Minibinder variants against GrlR

The target was GrlR, a T3SS negative regulator from Bradyrhizobium.

Target sequence: MMREGTYSAWFKTPKGQGTGIVQLIAGQVCGGDGVLTYSGSYEAQGDRFTAIIRTKRHAPGQPSLFGPDELTLCLEGCCRTIPVTCSGRAAEAPDIPFEAFLLYSSPDNAPPPAPRPAPKFNPEHLPKPFWR

Starting binder sequence: SFPYFNKEDEKLLELVSRILEKGMEKGLITVKQTLSWFAIAMQGPAGIYLALKLFLEKQGDDVPLEKAKELAKSILETGDEESFYKKYGLDIN

In silico complex, binder last:
């Protein structure tokens, strides 16, 4: 069943990848990333859902993963797993496949847990780059 | 459906995704951390282990990446997520 609330989204097309935040409440989708806003609707049926999402640029920055900034995405997905999966196409760029993965991210209002000191070690070499 | 992950890597991603979800629910990590670390995990198996390592560092357990990898694989092999959840305060039932 598709939980209502806020999700962290990672998504991709052949042109690249991006992240964003989406909120699903009462059949409505809203959200955005650093350059686009998202709005639309979703309908959940058991472990499946469909969505229609309009995007619009709100800030200068990277081109959209489809090219045009103003698009209508038609999506279908599965909310059985964590993360949630979905895929679809934009009406304005129907040849470009879109995939997204959603992780439920309730608003963080809880106080931190009791502190726990842990053994520390020297920094290790890590694959690069992973900082934002 | 994770087209660039093999079957074992899908299970690793699902495990770390559950850990991040529970960490958010308990207020142990922020929305910004969740978004960043989820994006790292989606890069592939090395990213999955790094996301787990970053979660552990936030809890005060600064372990090498190889130890994070061993931990993730051990949890999948034993099927014992509950011990991990208890250790890090993720299982308030």
């Amino acid at each position: 069943m598709m939980r209502e609330g806020t999700y962290s989204a990672w998504f991709k097309t052949p042109k690249g990848q991006g992240t964003g935040i989406v909120q699903l409440i009462a059949g409505q989708v809203c959200g955005g990333d650093g350059v686009l806003t998202y709005s639309g609707s979703y309908e959940a049926q058991g472990d499946r859902f469909t969505a229609i999402i309009r995007t619009k640029r709100h800030a200068p920055g990277q081109p959209s993963l489809f090219g045009p900034d103003e698009l209508t995405l038609c999506l279908e997905g599965c909310c059985r797993t964590i993360p949630v999966t979905c895929s679809g196409r934009a009406a304005e760029a129907p040849d470009i496949p879109f995939e997204a993965f959603l992780l439920y991210s309730s608003p963080d209002n809880a106080p931190p847990p009791a502190p726990r000191p842990a053994p520390k070690f020297n920094p290790e070499h890590l694959p690069k780059p992973f900082w934002r | 459906s994770f087209p660039y992950f093999n079957k074992e890597d899908e299970k690793l991603l699902e495990l770390v995704s559950r850990i991040l979800e529970k960490g958010m629910e308990k207020g142990l990590i922020t929305v910004k951390q969740t978004l960043s670390w989820f994006a790292i995990a989606m890069q592939g198996p090395a990213g999955i282990y790094l996301a787990l390592k970053l979660f552990l560092e936030k809890q005060g357990d600064d372990v090498p990446l190889e130890k994070a990898k061993e931990l993730a694989k051990s949890i999948l092999e034993t099927g014992d997520e509950e011990s991990f959840y208890k250790k890090y305060g993720l299982d308030i039932n």

Everything said here about structures and binding outcomes came from computational prediction, and none of it was measured.

Round 1. Changing the binder's arginine 18 to leucine and glutamate 66 to isoleucine was predicted to be neutral, so the starting design was kept. Arg18, in helix 1, had rested against target Ile82, which Leu18 only grazed. Position 66, in helix 4, had no stable target contact in either form. The binder shifted and its Leu35 reached target Ile21, possibly offsetting the reduced contact with Ile82.

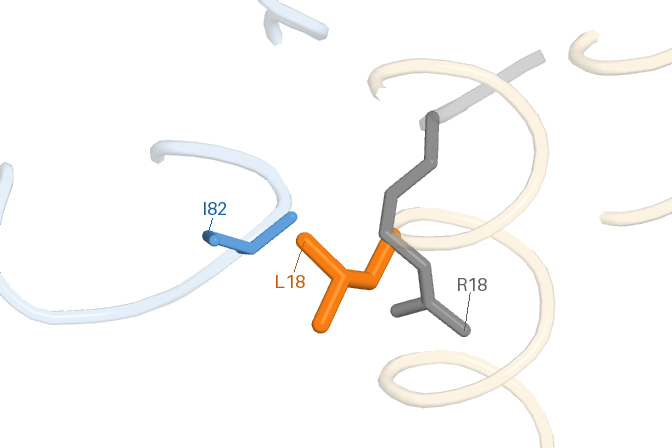
Arginine 18 to leucine beside target Ile82, with the old side chain gray, the new one orange and the target blue. Dashes in these pictures mark polar contacts in a single prediction; the text follows the consensus of the predictions, so the two can differ.

Round 2. Serine 1 to leucine with methionine 42 to tryptophan was predicted to be strongly deleterious. Ser1 had only brushed target Phe101, whereas Met42, in helix 2, had lain against target Trp10 and Phe101. The variant could not be placed reliably. A rigid indole may have been too large for the space beside those rings, although neither replacement was tested alone.

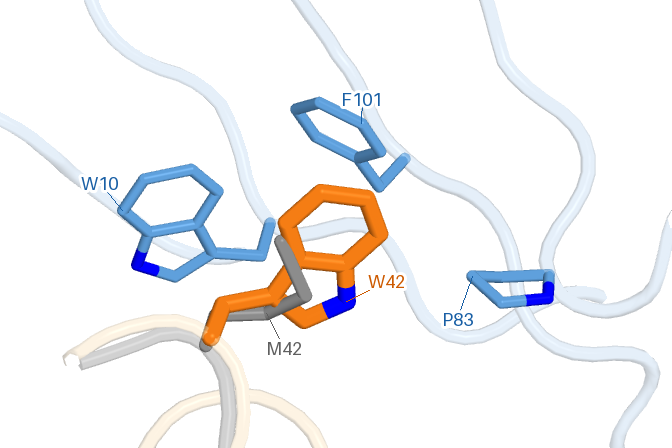
Methionine 42 to tryptophan, overlaid on the earlier pose, with target Trp10, Pro83 and Phe101.

Round 3. Glutamate 21 to glycine and isoleucine 29 to lysine together gave a strongly deleterious prediction. Glu21, in helix 1, had formed a salt bridge with target Arg3 and touched Ile82, Leu103 and Tyr104, while the binder's loop residue Ile29 had no lasting contact. No dependable binding arrangement emerged. Glycine removes both charge and packing surface and tends to loosen helices, making it the likelier cause.

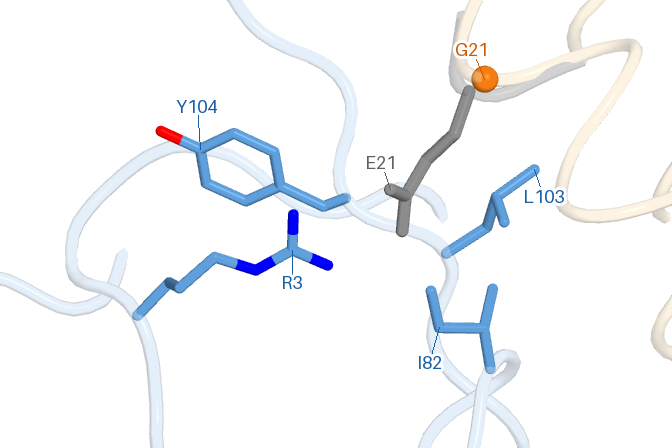
Glutamate 21 to glycine, overlaid on the earlier pose, with target Arg3, Ile82, Leu103 and Tyr104.

Round 4. The pairing of phenylalanine 2 to tyrosine with leucine 20 to glutamate was predicted to be deleterious. Phe2, in the opening loop, had sat against target Pro83, Thr85 and Phe101, and Leu20, in helix 1, against target Leu103. The variant's placement was uncertain. Both replacements brought polar groups to a largely nonpolar surface, where shedding their water would probably be costly.

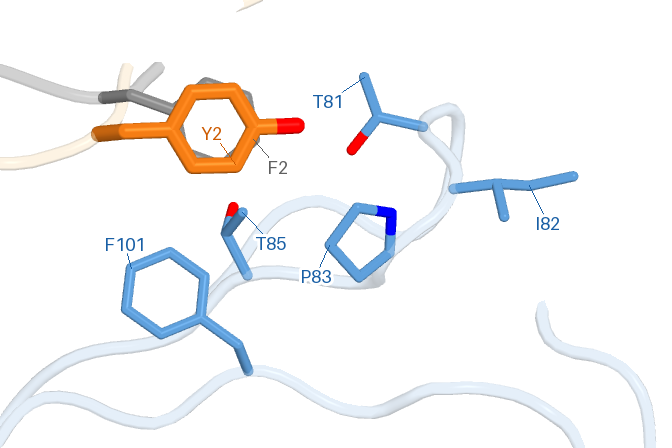
Phenylalanine 2 to tyrosine near target Pro83, Thr85 and Phe101.

Round 5. For phenylalanine 38 to isoleucine plus glycine 60 to methionine, the predicted effect was strongly deleterious. From helix 2, Phe38 had contacted target Trp10, Pro83, Phe101, Leu102 and Leu103. The binder's Gly60 lay in a loop with no steady partner on the target. The complex was poorly defined, plausibly because a shorter, branched side chain could not cover the same hydrophobic patch.

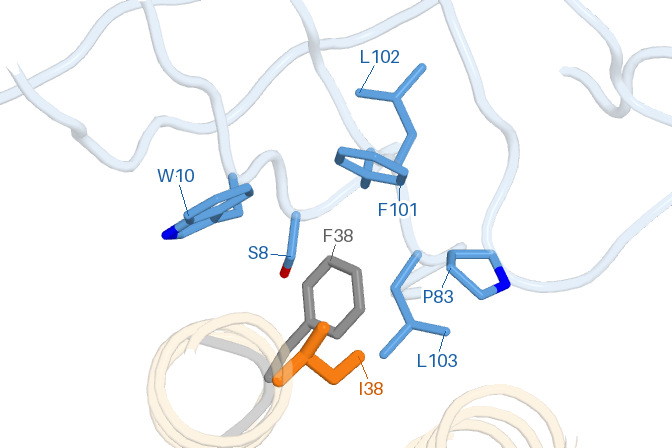
Phenylalanine 38 to isoleucine, overlaid on the earlier pose, with target Trp10, Pro83, Phe101 and Leu103.

Round 6. Glutamate 21 to aspartate, made alongside leucine 65 to phenylalanine, was predicted to be strongly deleterious. Leu65, in helix 4, had not consistently touched the target, and the variant yielded no trustworthy contacts. Aspartate kept the charge of Glu21 but was a methylene shorter, so it may have failed to reach target Arg3 and Tyr104. Disturbance of the binder's fold by Phe65 could not be excluded.

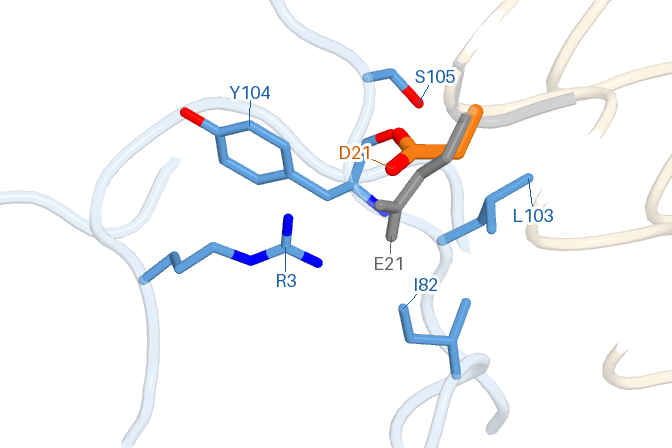
Glutamate 21 to aspartate, overlaid on the earlier pose, with target Arg3, Ile82 and Tyr104.

Round 7. Changing glutamate 14 to isoleucine and aspartate 62 to valine was predicted to be strongly deleterious. Glu14, in helix 1, had only skimmed target Thr81 and Ile82, and the binder's loop residue Asp62 had no stable contact. The variant had no reliable position on the target, a result these sparse contacts did not explain.

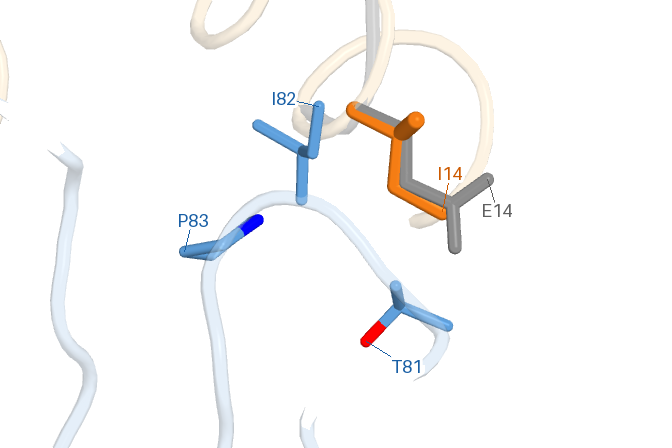
Glutamate 14 to isoleucine, overlaid on the earlier pose, with target Thr81, Ile82 and Pro83.

Round 8. With glutamate 21 to phenylalanine and leucine 35 to methionine, the prediction was again strongly deleterious. Leu35, in helix 2, had leaned on target Ser8 and Thr19, and the new arrangement was unresolved. Phenylalanine could not reproduce the salt bridge to target Arg3, which suggested that hydrophobic bulk was no substitute for charge, though the more flexible Met35 may also have contributed.

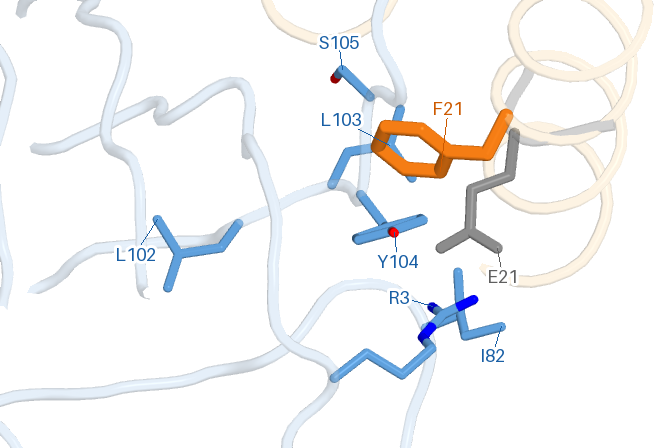
Glutamate 21 to phenylalanine, overlaid on the earlier pose, with target Arg3, Leu103 and Tyr104.

Round 9. On its own, phenylalanine 38 to leucine was predicted to be deleterious. The binder lost its well-defined placement over target Trp10, Pro83 and the strand from Phe101 to Leu103. Here the effect belonged to position 38 alone. Since leucine is also hydrophobic, the patch probably favored the breadth and flat shape of the ring, consistent with round 5.

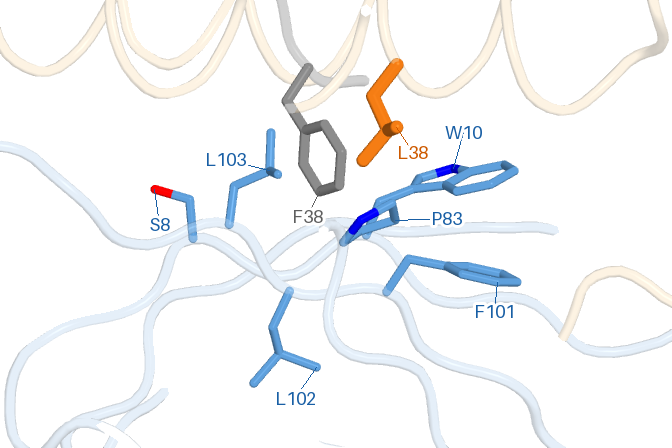
Phenylalanine 38 to leucine among target Trp10, Pro83, Phe101 and Leu103.

Round 10. Aspartate 62 to asparagine and leucine 65 to isoleucine were jointly predicted to be neutral and were not retained. Neither position engaged the target steadily before or after, although the binder moved and its Leu35 picked up target Ile21. Conservative replacements appeared to be tolerated at these sites.

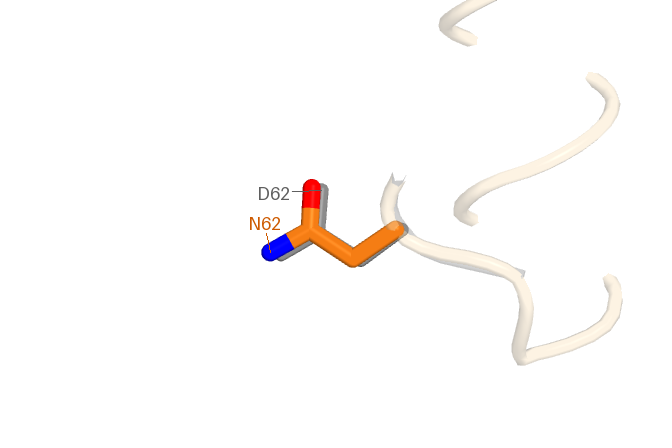
Aspartate 62 to asparagine, with the old binder overlaid on the new pose and no target residue near enough to draw.

Round 11. Combining serine 36 to tryptophan with glutamine 43 to tryptophan was predicted to be deleterious. In helix 2, Ser36 had lacked a regular target contact, while Gln43 had hydrogen-bonded to target Gln17. The variant's binding geometry was uncertain. Either the loss of that amide pairing or crowding by the large rings could have been responsible.

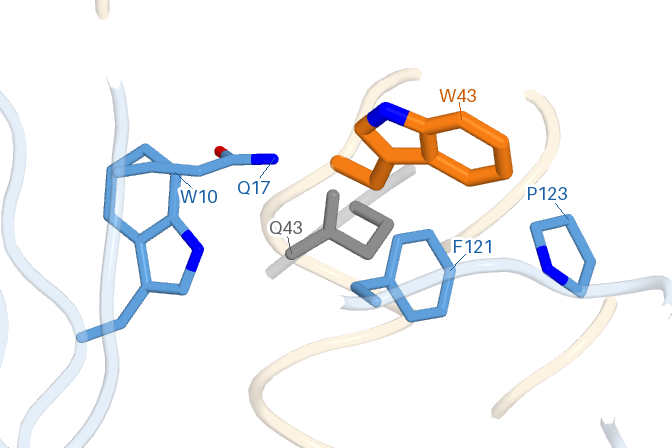
Glutamine 43 to tryptophan near target Trp10, Gln17, Phe121 and Pro123.

Round 12. The single replacement leucine 50 to phenylalanine was predicted to be neutral and was set aside. Unlike Leu50, the larger Phe50 reached from helix 3 to target Leu126. As the binder shifted, its Gln43 met target Phe121 and its Glu21 left target Leu103. The gains and the loss may have cancelled.

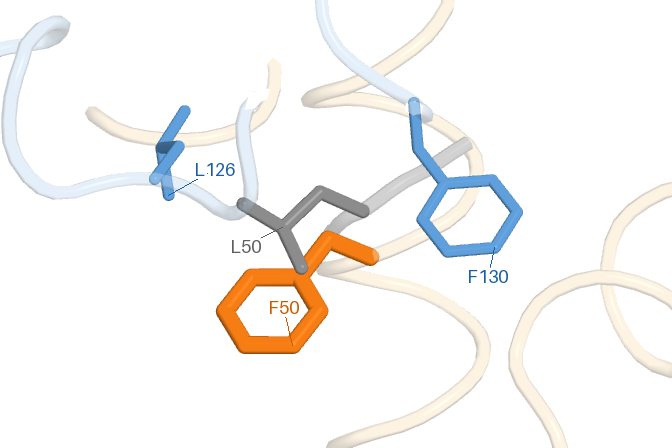
Leucine 50 to phenylalanine with target Leu126 and Phe130.

Round 13. Leucine 13 to lysine with phenylalanine 38 to isoleucine had a strongly deleterious predicted effect. Leu13, in helix 1, had shared target Pro83 with the binder's Phe38, and no convincing complex was obtained without them. Removing the ring probably did harm, as in round 9, and a charge beside the same nonpolar patch may have added to it.

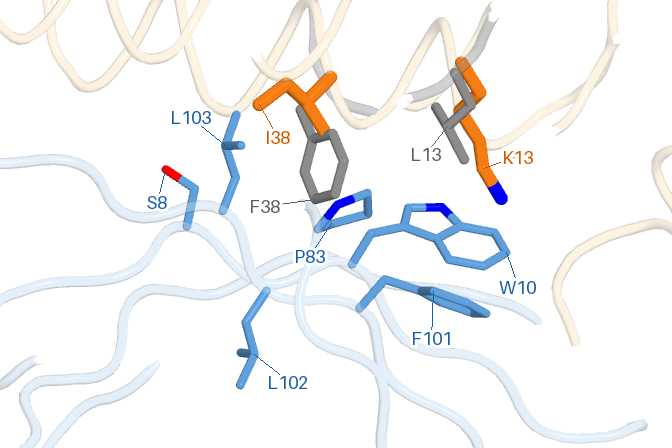
Phenylalanine 38 to isoleucine and leucine 13 to lysine, overlaid on the earlier pose, with target Trp10, Pro83 and Phe101.

Round 14. Lysine 32 to glutamine and serine 36 to glutamate were together predicted to be beneficial, and this variant became the best design so far. Neither helix 2 position held a steady target contact before or after, but the binder repositioned so that its Ile40 and Gln43 met target Phe121. The more negative helix may have suited the target loop bearing Arg116 and Lys120, although the separate contributions were unknown.

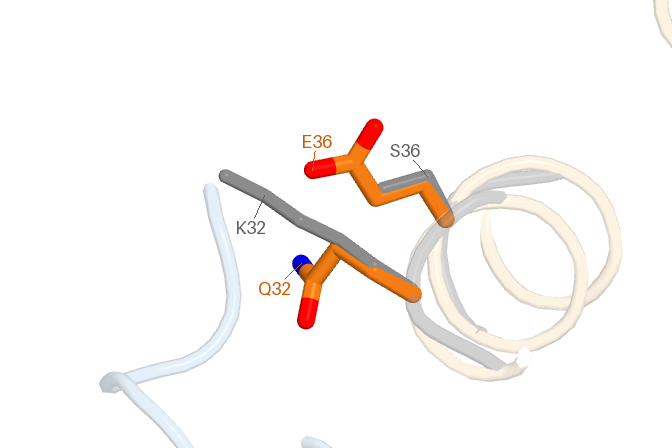
Serine 36 to glutamate and lysine 32 to glutamine, with the old binder overlaid on the new pose and no target residue within drawing range.

Round 15. Against the new best design so far, serine 17 to phenylalanine plus arginine 18 to valine was predicted to be deleterious. Both original helix 1 residues had touched target Ile82. Val18 still did, while Phe17 lay on target Pro83 and Leu103 instead, and the binder's Phe38 gained target Ser8 and Ala9. The added contacts did not account for the decline, though crowding near Phe38 was one possibility.

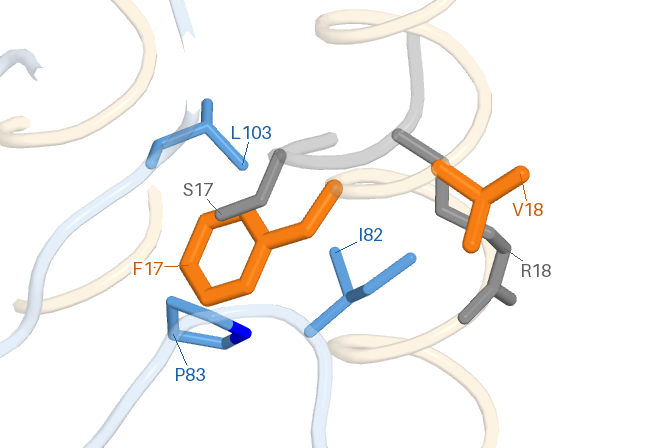
Serine 17 to phenylalanine and arginine 18 to valine with target Ile82, Pro83 and Leu103.

Round 16. For leucine 20 to glutamate with isoleucine 40 to valine, the prediction was strongly deleterious. Leu20 had covered target Leu103, and Ile40, in helix 2, target Phe121. The variant could not be positioned with confidence. As in round 4, a carboxylate facing Leu103 was a likely liability, and the shorter valine may also have fallen short of Phe121.

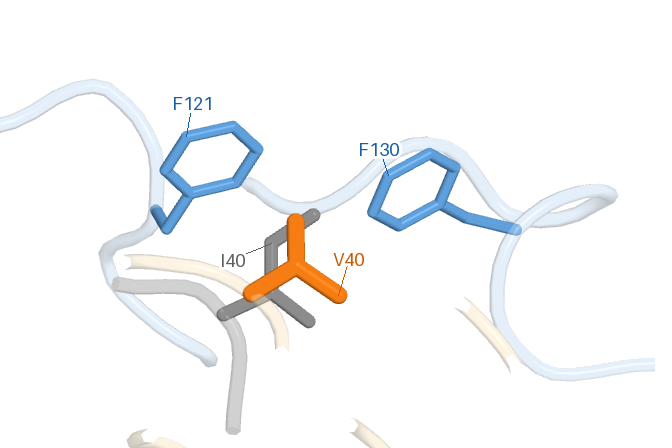
Isoleucine 40 to valine near target Phe121 and Phe130.

Round 17. Valine 31 to leucine was predicted to be strongly beneficial and was carried into the best design so far. Val31, in helix 2, had scarcely reached target Ser8 and Ile21, whereas Leu31 settled against Ile21. Its extra length apparently closed a hydrophobic gap, outweighing the lost contact between binder Glu21 and target Ile82.

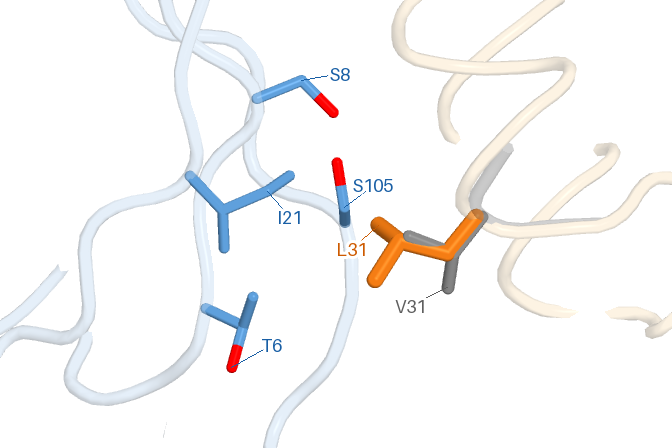
Valine 31 to leucine with target Thr6, Ser8, Ile21 and Ser105.

Round 18. Changing glutamate 21 to lysine and leucine 31 to phenylalanine was predicted to be strongly deleterious. Binder Glu21 had paired with target Arg3 and rested on Tyr104, while binder Leu31 had met target Ile21. No reliable arrangement remained. Lysine would be expected to repel Arg3, and phenylalanine may have overfilled the space by Ile21, but the effects could not be separated.

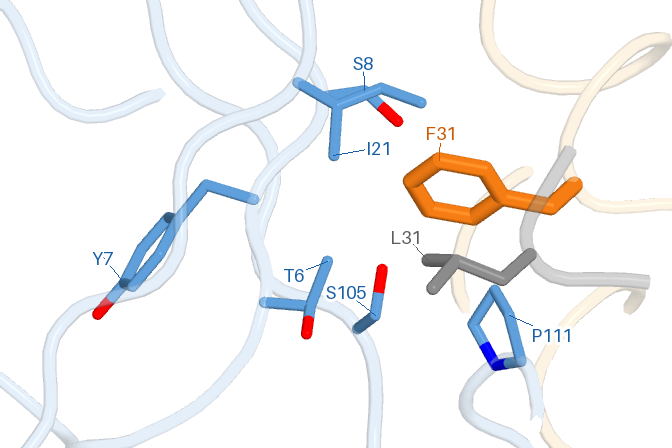
Leucine 31 to phenylalanine near target Ser8, Ile21, Ser105 and Pro111.

Round 19. Threonine 34 to glutamine and methionine 42 to alanine were predicted to be beneficial as a pair, and both were kept. Thr34, in helix 2, had only grazed target Ser8, Leu103 and Ser105. Gln34 hydrogen-bonded to target Ser8, Ser105 and the backbone of Tyr104, and lay against Leu103 and Ser105. Ala42 preserved the contacts with target Trp10 and Phe101. Elsewhere, binder Leu13 gained target Phe101 and binder Gln43 settled against target Trp10 and Gln17, while binder Phe38 and Ala46 lost target Trp10 and Trp131, respectively. Glutamine's longer polar reach offered a plausible explanation, but the smaller residue at position 42 may also have allowed a closer fit.

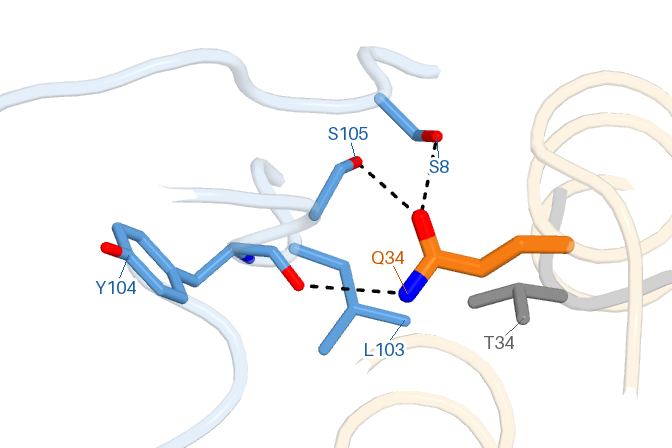
Threonine 34 to glutamine with target Ser8, Leu103, Tyr104 and Ser105.

The round 19 variant was the best overall, differing from the start at Leu31, Gln32, Gln34, Glu36 and Ala42, all in helix 2. Together these replacements were predicted to be strongly beneficial, and the interface was modelled with confidence.

Final binder sequence: SFPYFNKEDEKLLELVSRILEKGMEKGLITLQQQLEWFAIAAQGPAGIYLALKLFLEKQGDDVPLEKAKELAKSILETGDEESFYKKYGLDIN

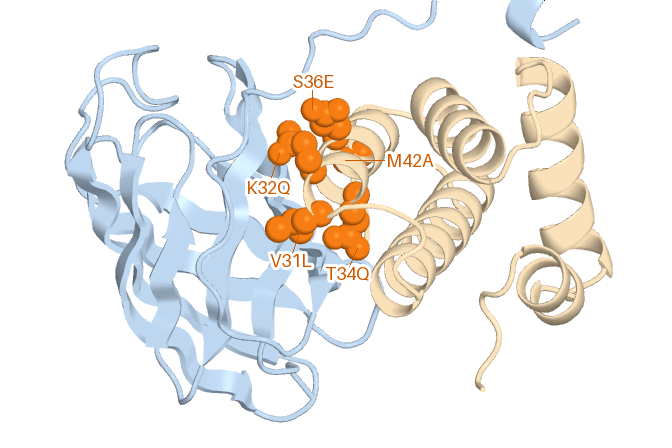
The whole final complex, with the target pale blue, the binder pale orange and side chains that differ from the start as orange spheres.

The predictions favored a binder that covered target Pro83, Phe101 and Leu103 with hydrophobic side chains: an aromatic Phe38, accompanied by Phe2, Leu13 and Leu20. They also favored leucine at position 31, long enough to reach target Ile21. The evidence was clearest for positions 31 and 38, where single replacements isolated the effect.

Around this core, the favored design had polar side chains of suitable length and charge. Binder Glu21 paired with target Arg3, Gln34 with target Ser8, Ser105 and the Tyr104 backbone, and Gln43 with target Gln17 and the Pro119 backbone. In the final model, binder Glu36, introduced with Gln32, also formed a salt bridge with target Arg116. Alanine sufficed at position 42, against target Trp10 and Phe101. These preferences were less certain because they came from paired replacements.

The predictions argued against aliphatic substitutes for Phe38 and, with the same caution about pairs, against replacing Glu21, placing charge at positions 13 or 20, or adding bulky rings at positions 17, 31, 42 or 43. Extra contacts alone did not ensure better predicted binding, which appeared to depend on matching each side chain's reach, shape and polarity to the target surface facing it.